Client: How can a minibinder grip a surface where greasy side chains, charged arginines and backbone groups seeking hydrogen bonds lie side by side? My target is a TonB C-terminal domain-containing protein from Xanthomonadaceae.

Target sequence: MKRVLCDGLALLFCMVSLQAYAEEAELTSRRDHSLNANRDLPITCKQGDLERVPGRTLGQVFGDAWPVQPEPPSPQAHEAARVLAVQSNPALTRGLPPQPGLVVAAVLVDSTGKALDVVPVCATDEGYDVVTKRLLMRARYRPATVNAQPITSVAMVVSRYRNAMFQGNGER

Starting binder, 65 residues: MEKKRYNVKVKKLPKEYVVNVIVLVIDGDAVPVEVYGDKYIKTRKELDEFLDRIKSQDGEVIIEE

Consultant: It has to compensate for the water it strips from polar groups while fitting against the nonpolar ones. Every structure and outcome we discuss is computed, not measured.

Client: What happens with p.Val35Glu, in the binder's third strand?

Consultant: Predicted affinity is far lower, so the starting design remains the running best. Val35 rests against target Leu92 and Tyr161 and pairs its backbone with target Arg160 and Arg162. The variant has no reliable placement, plausibly because burying a carboxylate among those nonpolar groups is costly.

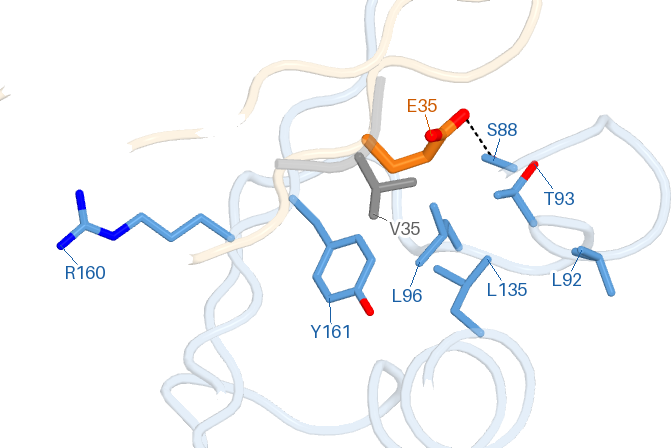
The p.Val35Glu site, with the old side chain gray, the new one orange, and target residues including Leu92, Leu135 and Tyr161 blue. These views use one predicted model apiece and draw its polar contacts as dashes; a bond that most other predictions lack is treated as absent in the text.

Client: And p.Val31Lys + p.Tyr36His, on the same strand?

Consultant: That ranks far worse. Val31 originally touches target Arg82 and Val83, and Tyr36 lies against target Arg162 and Phe166. No dependable complex emerges. Lysine might repel the arginine, or histidine cover too little surface, but neither mutation is isolated.

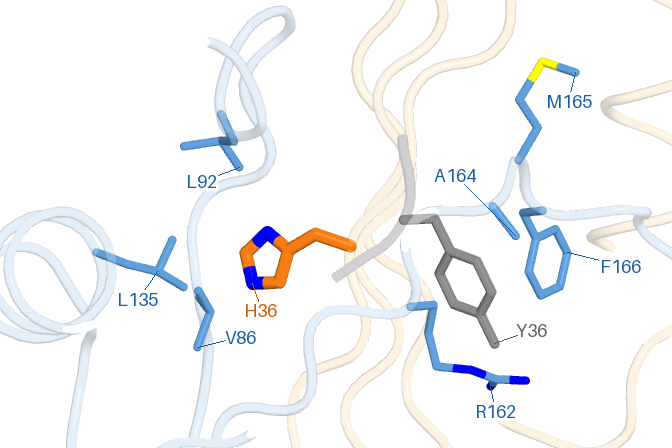
The p.Tyr36His mutation overlaid on the earlier pose, with target Arg162, Met165 and Phe166.

Client: What about p.Asn20Tyr + p.Asp38Gly, in the second strand and a loop?

Consultant: The pair is expected to reduce affinity. Asn20 hydrogen-bonds to target Ser88, whereas tyrosine keeps only a contact with target Pro90. Asp38 touches that proline and bonds to the backbone of target Ala91, while glycine holds neither. Losing these polar links probably contributes.

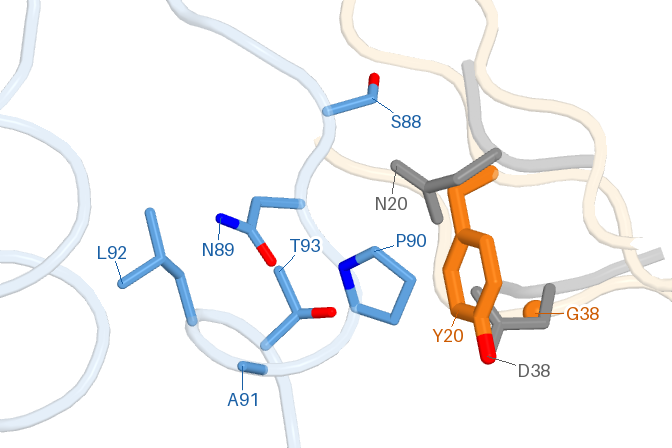
The p.Asn20Tyr + p.Asp38Gly sites, with target Ser88, Pro90 and Ala91.

Client: How does p.Pro32Ile + p.Tyr36Arg fare in the third strand?

Consultant: Predicted affinity decreases sharply, and the binder's placement is uncertain. Pro32 only grazes target Val158, while Tyr36 packs against target Arg162 and Phe166. Putting a positive charge beside that arginine could be unfavorable, though the isoleucine may also matter.

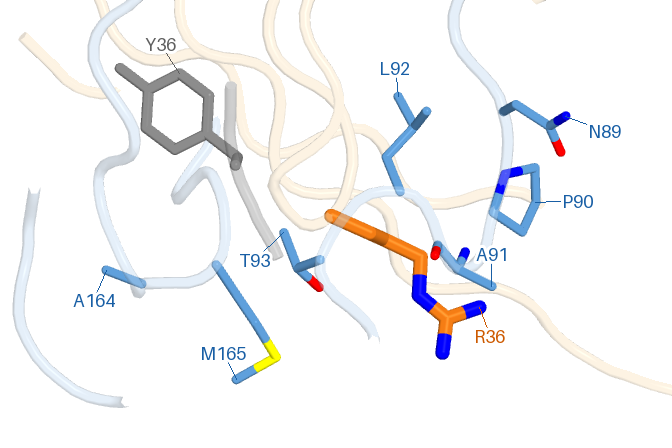
The p.Tyr36Arg mutation overlaid on the earlier pose, with target Pro90, Ala164 and Met165.

Client: And p.Pro32Asn alone?

Consultant: Predicted affinity is higher, and this becomes the running best. Asparagine, like proline, hardly reaches target Val158, so direct contact doesn't explain it. Elsewhere, binder Asn20 gains hydrogen bonds to target Thr93 and the Asn89 backbone, while some packing on target Leu92 and Phe166 disappears. Replacing proline restores a backbone NH and may let the strand settle differently.

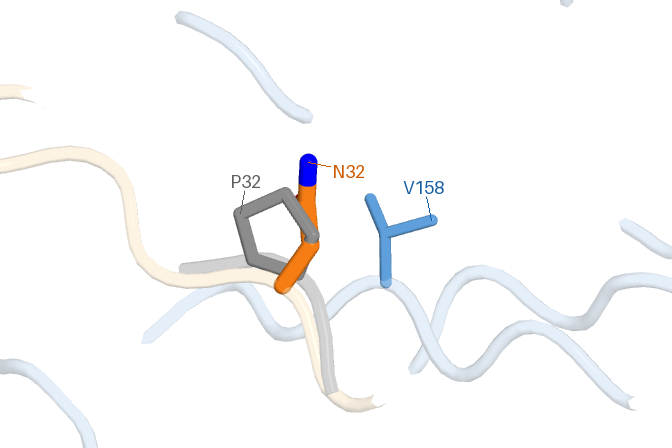
The p.Pro32Asn site beside target Val158.

Client: What does p.Arg53Lys do in the binder's helix?

Consultant: Predicted affinity is essentially unchanged, so arginine stays. Both side chains lean on target Phe166. Lysine adds a salt bridge to target Glu171, perhaps offset by the cost of drawing both charges away from water.

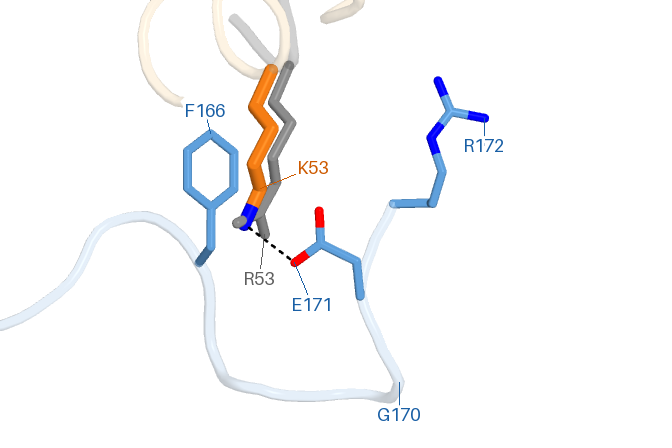
The p.Arg53Lys site, with target Phe166 and Glu171.

Client: What about p.Tyr36Val?

Consultant: It ranks worse. In the running best, Tyr36 spreads across target Arg162, Ala164 and Met165. Valine gives that up for a backbone hydrogen bond to target Gln167. New contacts elsewhere, including a salt bridge from binder Glu16 to target Arg172, apparently cannot replace the broad ring.

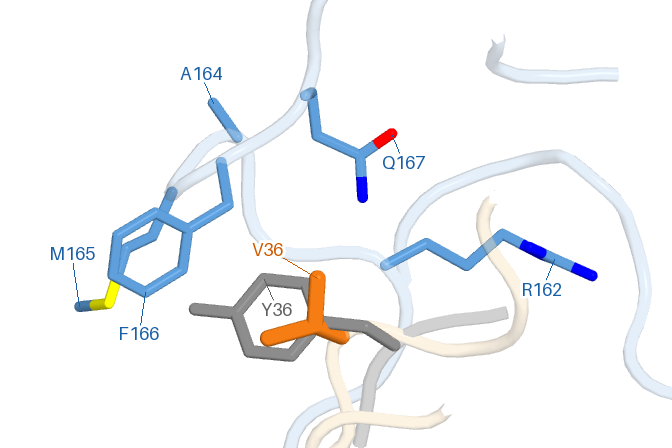
The p.Tyr36Val site, with target Arg162, Met165 and Gln167.

Client: And p.Arg5Gln + p.Asn20Leu, in the first and second strands?

Consultant: Predicted affinity decreases, and the binder shifts. Arg5 bonds to the backbone of target Leu84, and Asn20 to target Ser88, Asn89 and Thr93. Their replacements merely brush the target. Leucine's side chain cannot hydrogen-bond, but either loss could be responsible.

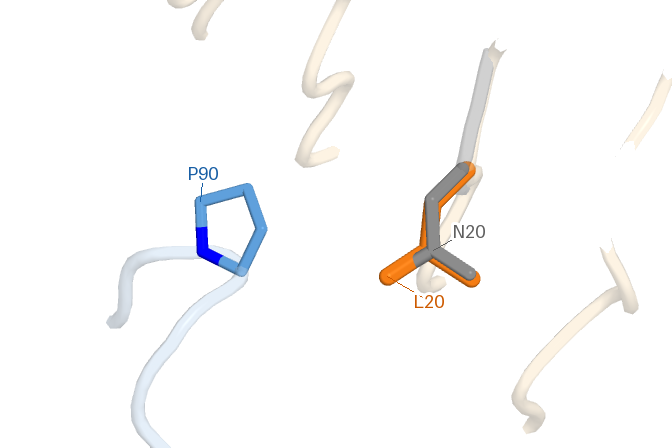
The p.Asn20Leu site near target Pro90, with the old binder overlaid on the new pose.

Client: How about p.Leu24Glu + p.Tyr36Phe, in the second and third strands?

Consultant: Together they are expected to reduce affinity. Phenylalanine keeps tyrosine's packing partners. Leu24 covers target Ala85 and Val86, while glutamate keeps the former and trades packing on the latter for a hydrogen bond to its backbone. I suspect the charge on a nonpolar patch, without excluding the missing tyrosine hydroxyl.

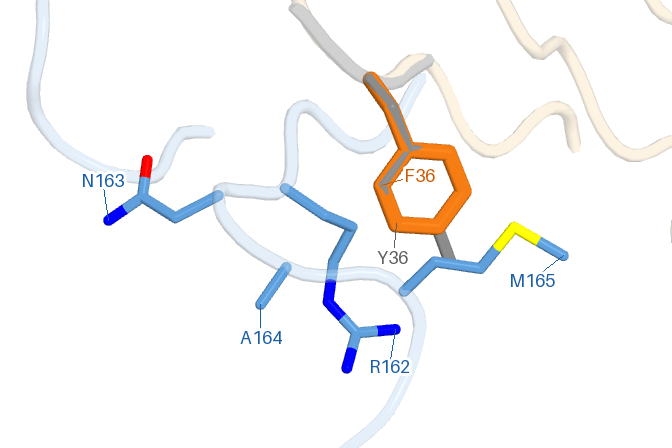
The p.Tyr36Phe site, with target Arg162, Ala164 and Met165.

Client: What comes of p.Tyr6Phe + p.Asp29Glu, in the first strand and a loop?

Consultant: The variant ranks about level and isn't carried forward. Either ring meets target Met165, and either acid forms a salt bridge with target Arg142, so the chemistry is largely preserved.

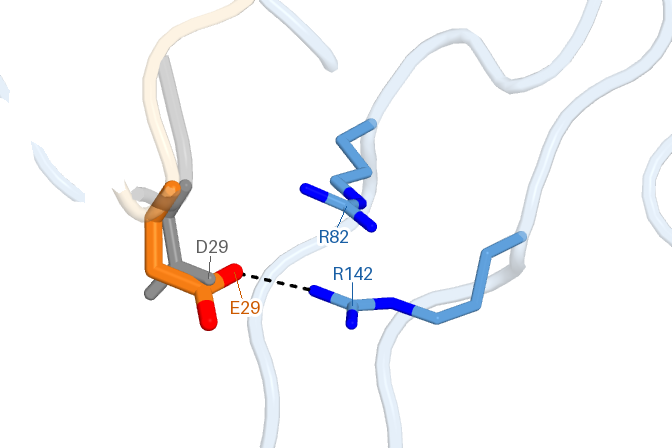
The p.Asp29Glu site, with target Arg82 and Arg142.

Client: And p.Val35Ile?

Consultant: Predicted affinity holds about steady, and valine stays. Isoleucine retains the backbone pairing and the packing against target Leu135 and Tyr161, exchanging target Thr93 for Ser159. The site seems to accommodate a slightly larger branched hydrocarbon.

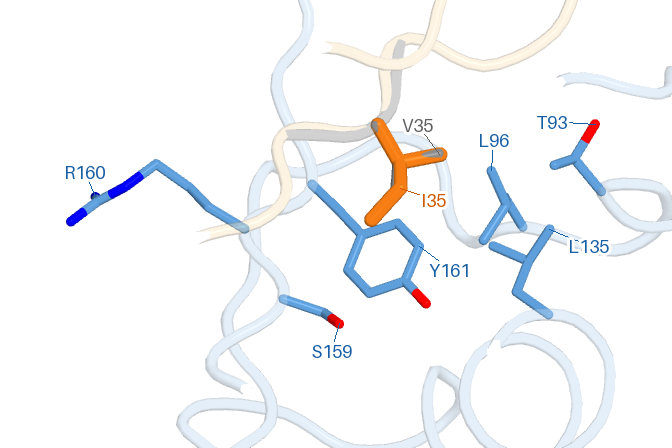
The p.Val35Ile site, with target Leu135, Ser159 and Tyr161.

Client: What about p.Val35Ser + p.Arg53Lys?

Consultant: Predicted affinity is much lower. The binder moves, and Ser35 loses valine's packing, pairing with target Arg162 and Ala164 instead of Arg160 and Arg162. Binder Lys53 makes no lasting contact. Since that lysine alone is neutral, the small polar serine is the likelier cause.

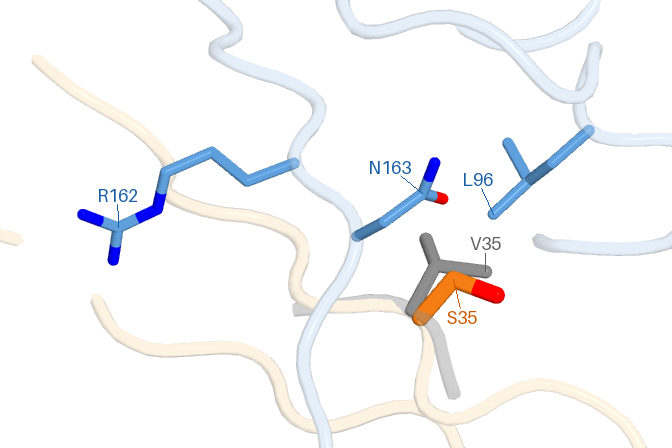
The p.Val35Ser site near target Leu96, Arg162 and Asn163, with the old binder overlaid on the new pose.

Client: And p.Gly37Ser + p.Asp38Asn, in the loop after the third strand?

Consultant: This pair is expected to enhance affinity, and joins p.Pro32Asn in the running best. Gly37 scarcely meets target Arg162, but serine pairs its backbone with target Arg162 and Asn163. Asp38 simply rests on target Pro90, while asparagine adds hydrogen bonds to that proline's backbone and to target Thr93. Serine may steady the loop, and an amide can donate hydrogen bonds where a carboxylate cannot. Their contributions can't be separated.

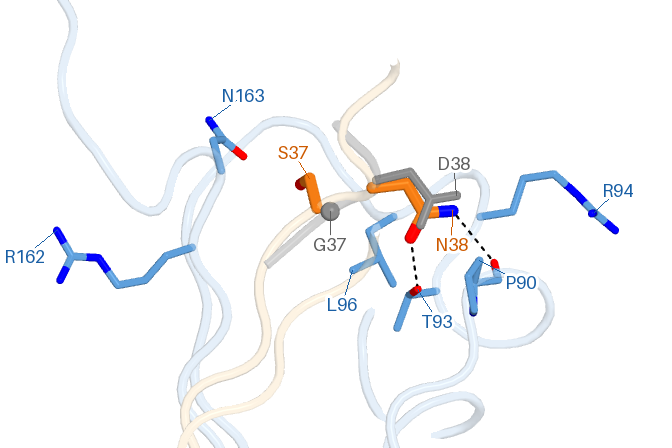
The p.Gly37Ser + p.Asp38Asn sites, with target Pro90, Thr93, Arg162 and Asn163.

Client: How does p.Val33Asn + p.Asn38Gln compare, in that strand and loop?

Consultant: It ranks far worse, which the contacts don't readily explain. Asn33 keeps valine's contacts with target Val86 and Ser159 and its backbone pairing, even adding a bond to that serine. Gln38 retains the hydrogen bonds but loses packing on target Thr93. Burying an amide in valine's place may cost more than it returns.

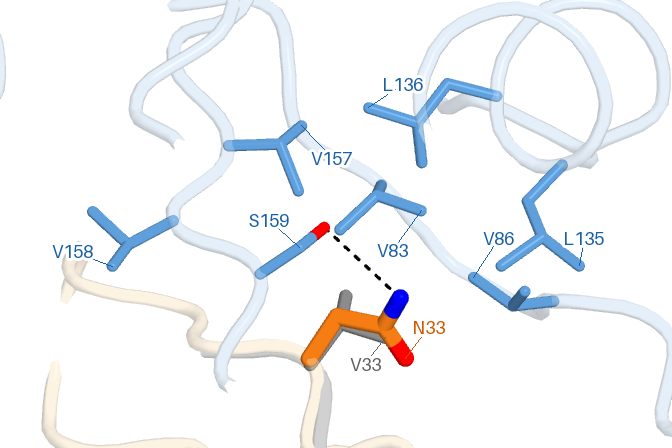
The p.Val33Asn site, with target Val86, Val158 and Ser159.

Client: What about p.Lys9Ile + p.Val35Trp, in the first and third strands?

Consultant: Predicted affinity decreases steeply, with the binder repositioned. Ile9 keeps lysine's contact with target Pro90 but loses Ser88. Trp35 still touches target Tyr161, yet loses target Leu135 and the backbone pairing with Arg160. The indole is probably too bulky, although both mutations could contribute.

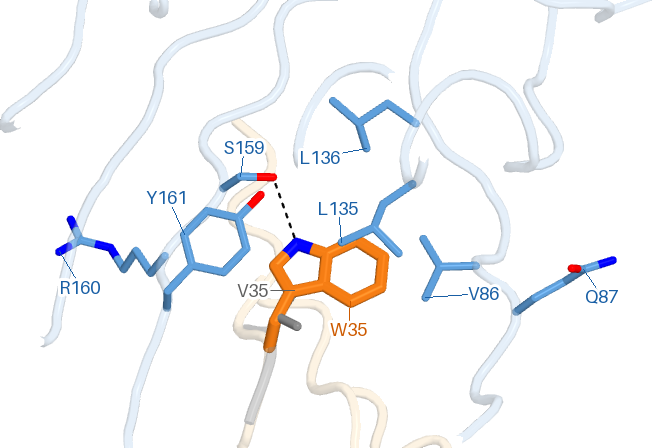
The p.Val35Trp site, with target Leu135, Arg160 and Tyr161.

Client: And p.Val25Ile, in the second strand?

Consultant: There is no appreciable change in predicted affinity, and the running best stands. Neither side chain consistently reaches the target. Binder Ser37 loses its backbone bond to target Asn163, suggesting that bond is dispensable.

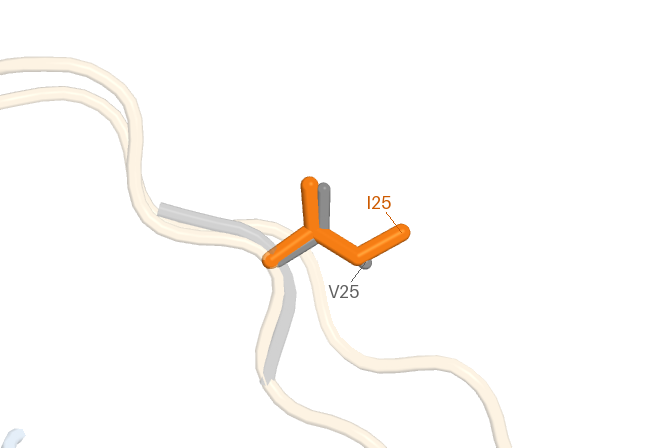
The p.Val25Ile site, with no target residue near enough to draw.

Client: What does p.Val33Ile + p.Arg53Tyr do?

Consultant: Predicted affinity is lower. Ile33 preserves the backbone pairing but loses target Val86, and Tyr53 leaves target Phe166 for Gln167 and Gly168. Either change in packing might account for it.

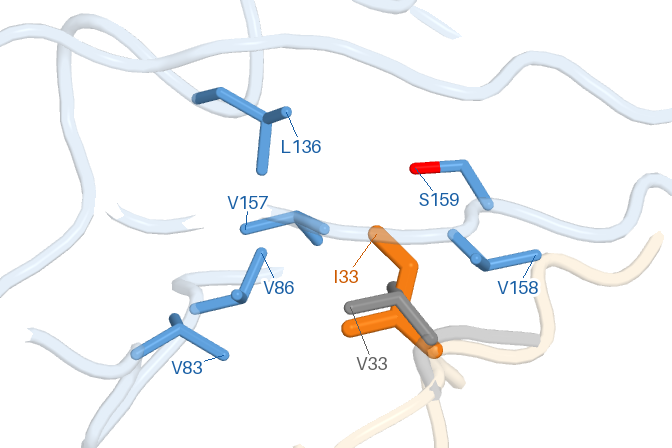
The p.Val33Ile site, with target Val86, Val158 and Ser159.

Client: Which design comes out best overall?

Consultant: The one carrying p.Pro32Asn + p.Gly37Ser + p.Asp38Asn. It ranks far better than the start, and its interface is confidently predicted.

Its sequence: MEKKRYNVKVKKLPKEYVVNVIVLVIDGDAVNVEVYSNKYIKTRKELDEFLDRIKSQDGEVIIEE

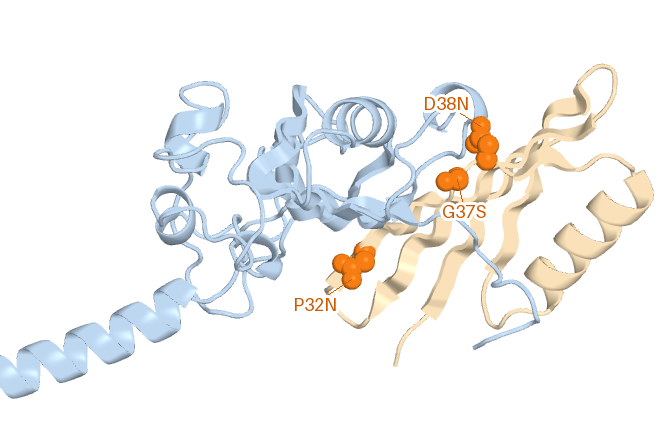
The whole final complex, with the target pale blue, the binder pale orange, and side chains that differ from the start as orange spheres.

Client: So what does this target want from a binder?

Consultant: The predictions favor a strand whose backbone pairs with target Val158, Arg160 and Arg162, supported by compact nonpolar side chains. On the binder, that means valine at 33 and valine or isoleucine at 35. An aromatic ring at 36 covers target Arg162 and Met165, with tyrosine the best supported, and binder Leu24 covers target Ala85 and Val86.

Around that core, they favor asparagine over proline at binder position 32, and small neutral polar residues: Ser37 continuing the backbone pairing, and Asn20 and Asn38 bonding to target Thr93. They argue against glutamate at 35 and valine at 36. Less certainly, because the mutations come in pairs, they also discourage serine or tryptophan at 35, an amide at 33, charge at 24 or 36, and hydrophobic replacements at 20. An added salt bridge or hydrogen bond does not by itself ensure higher predicted affinity.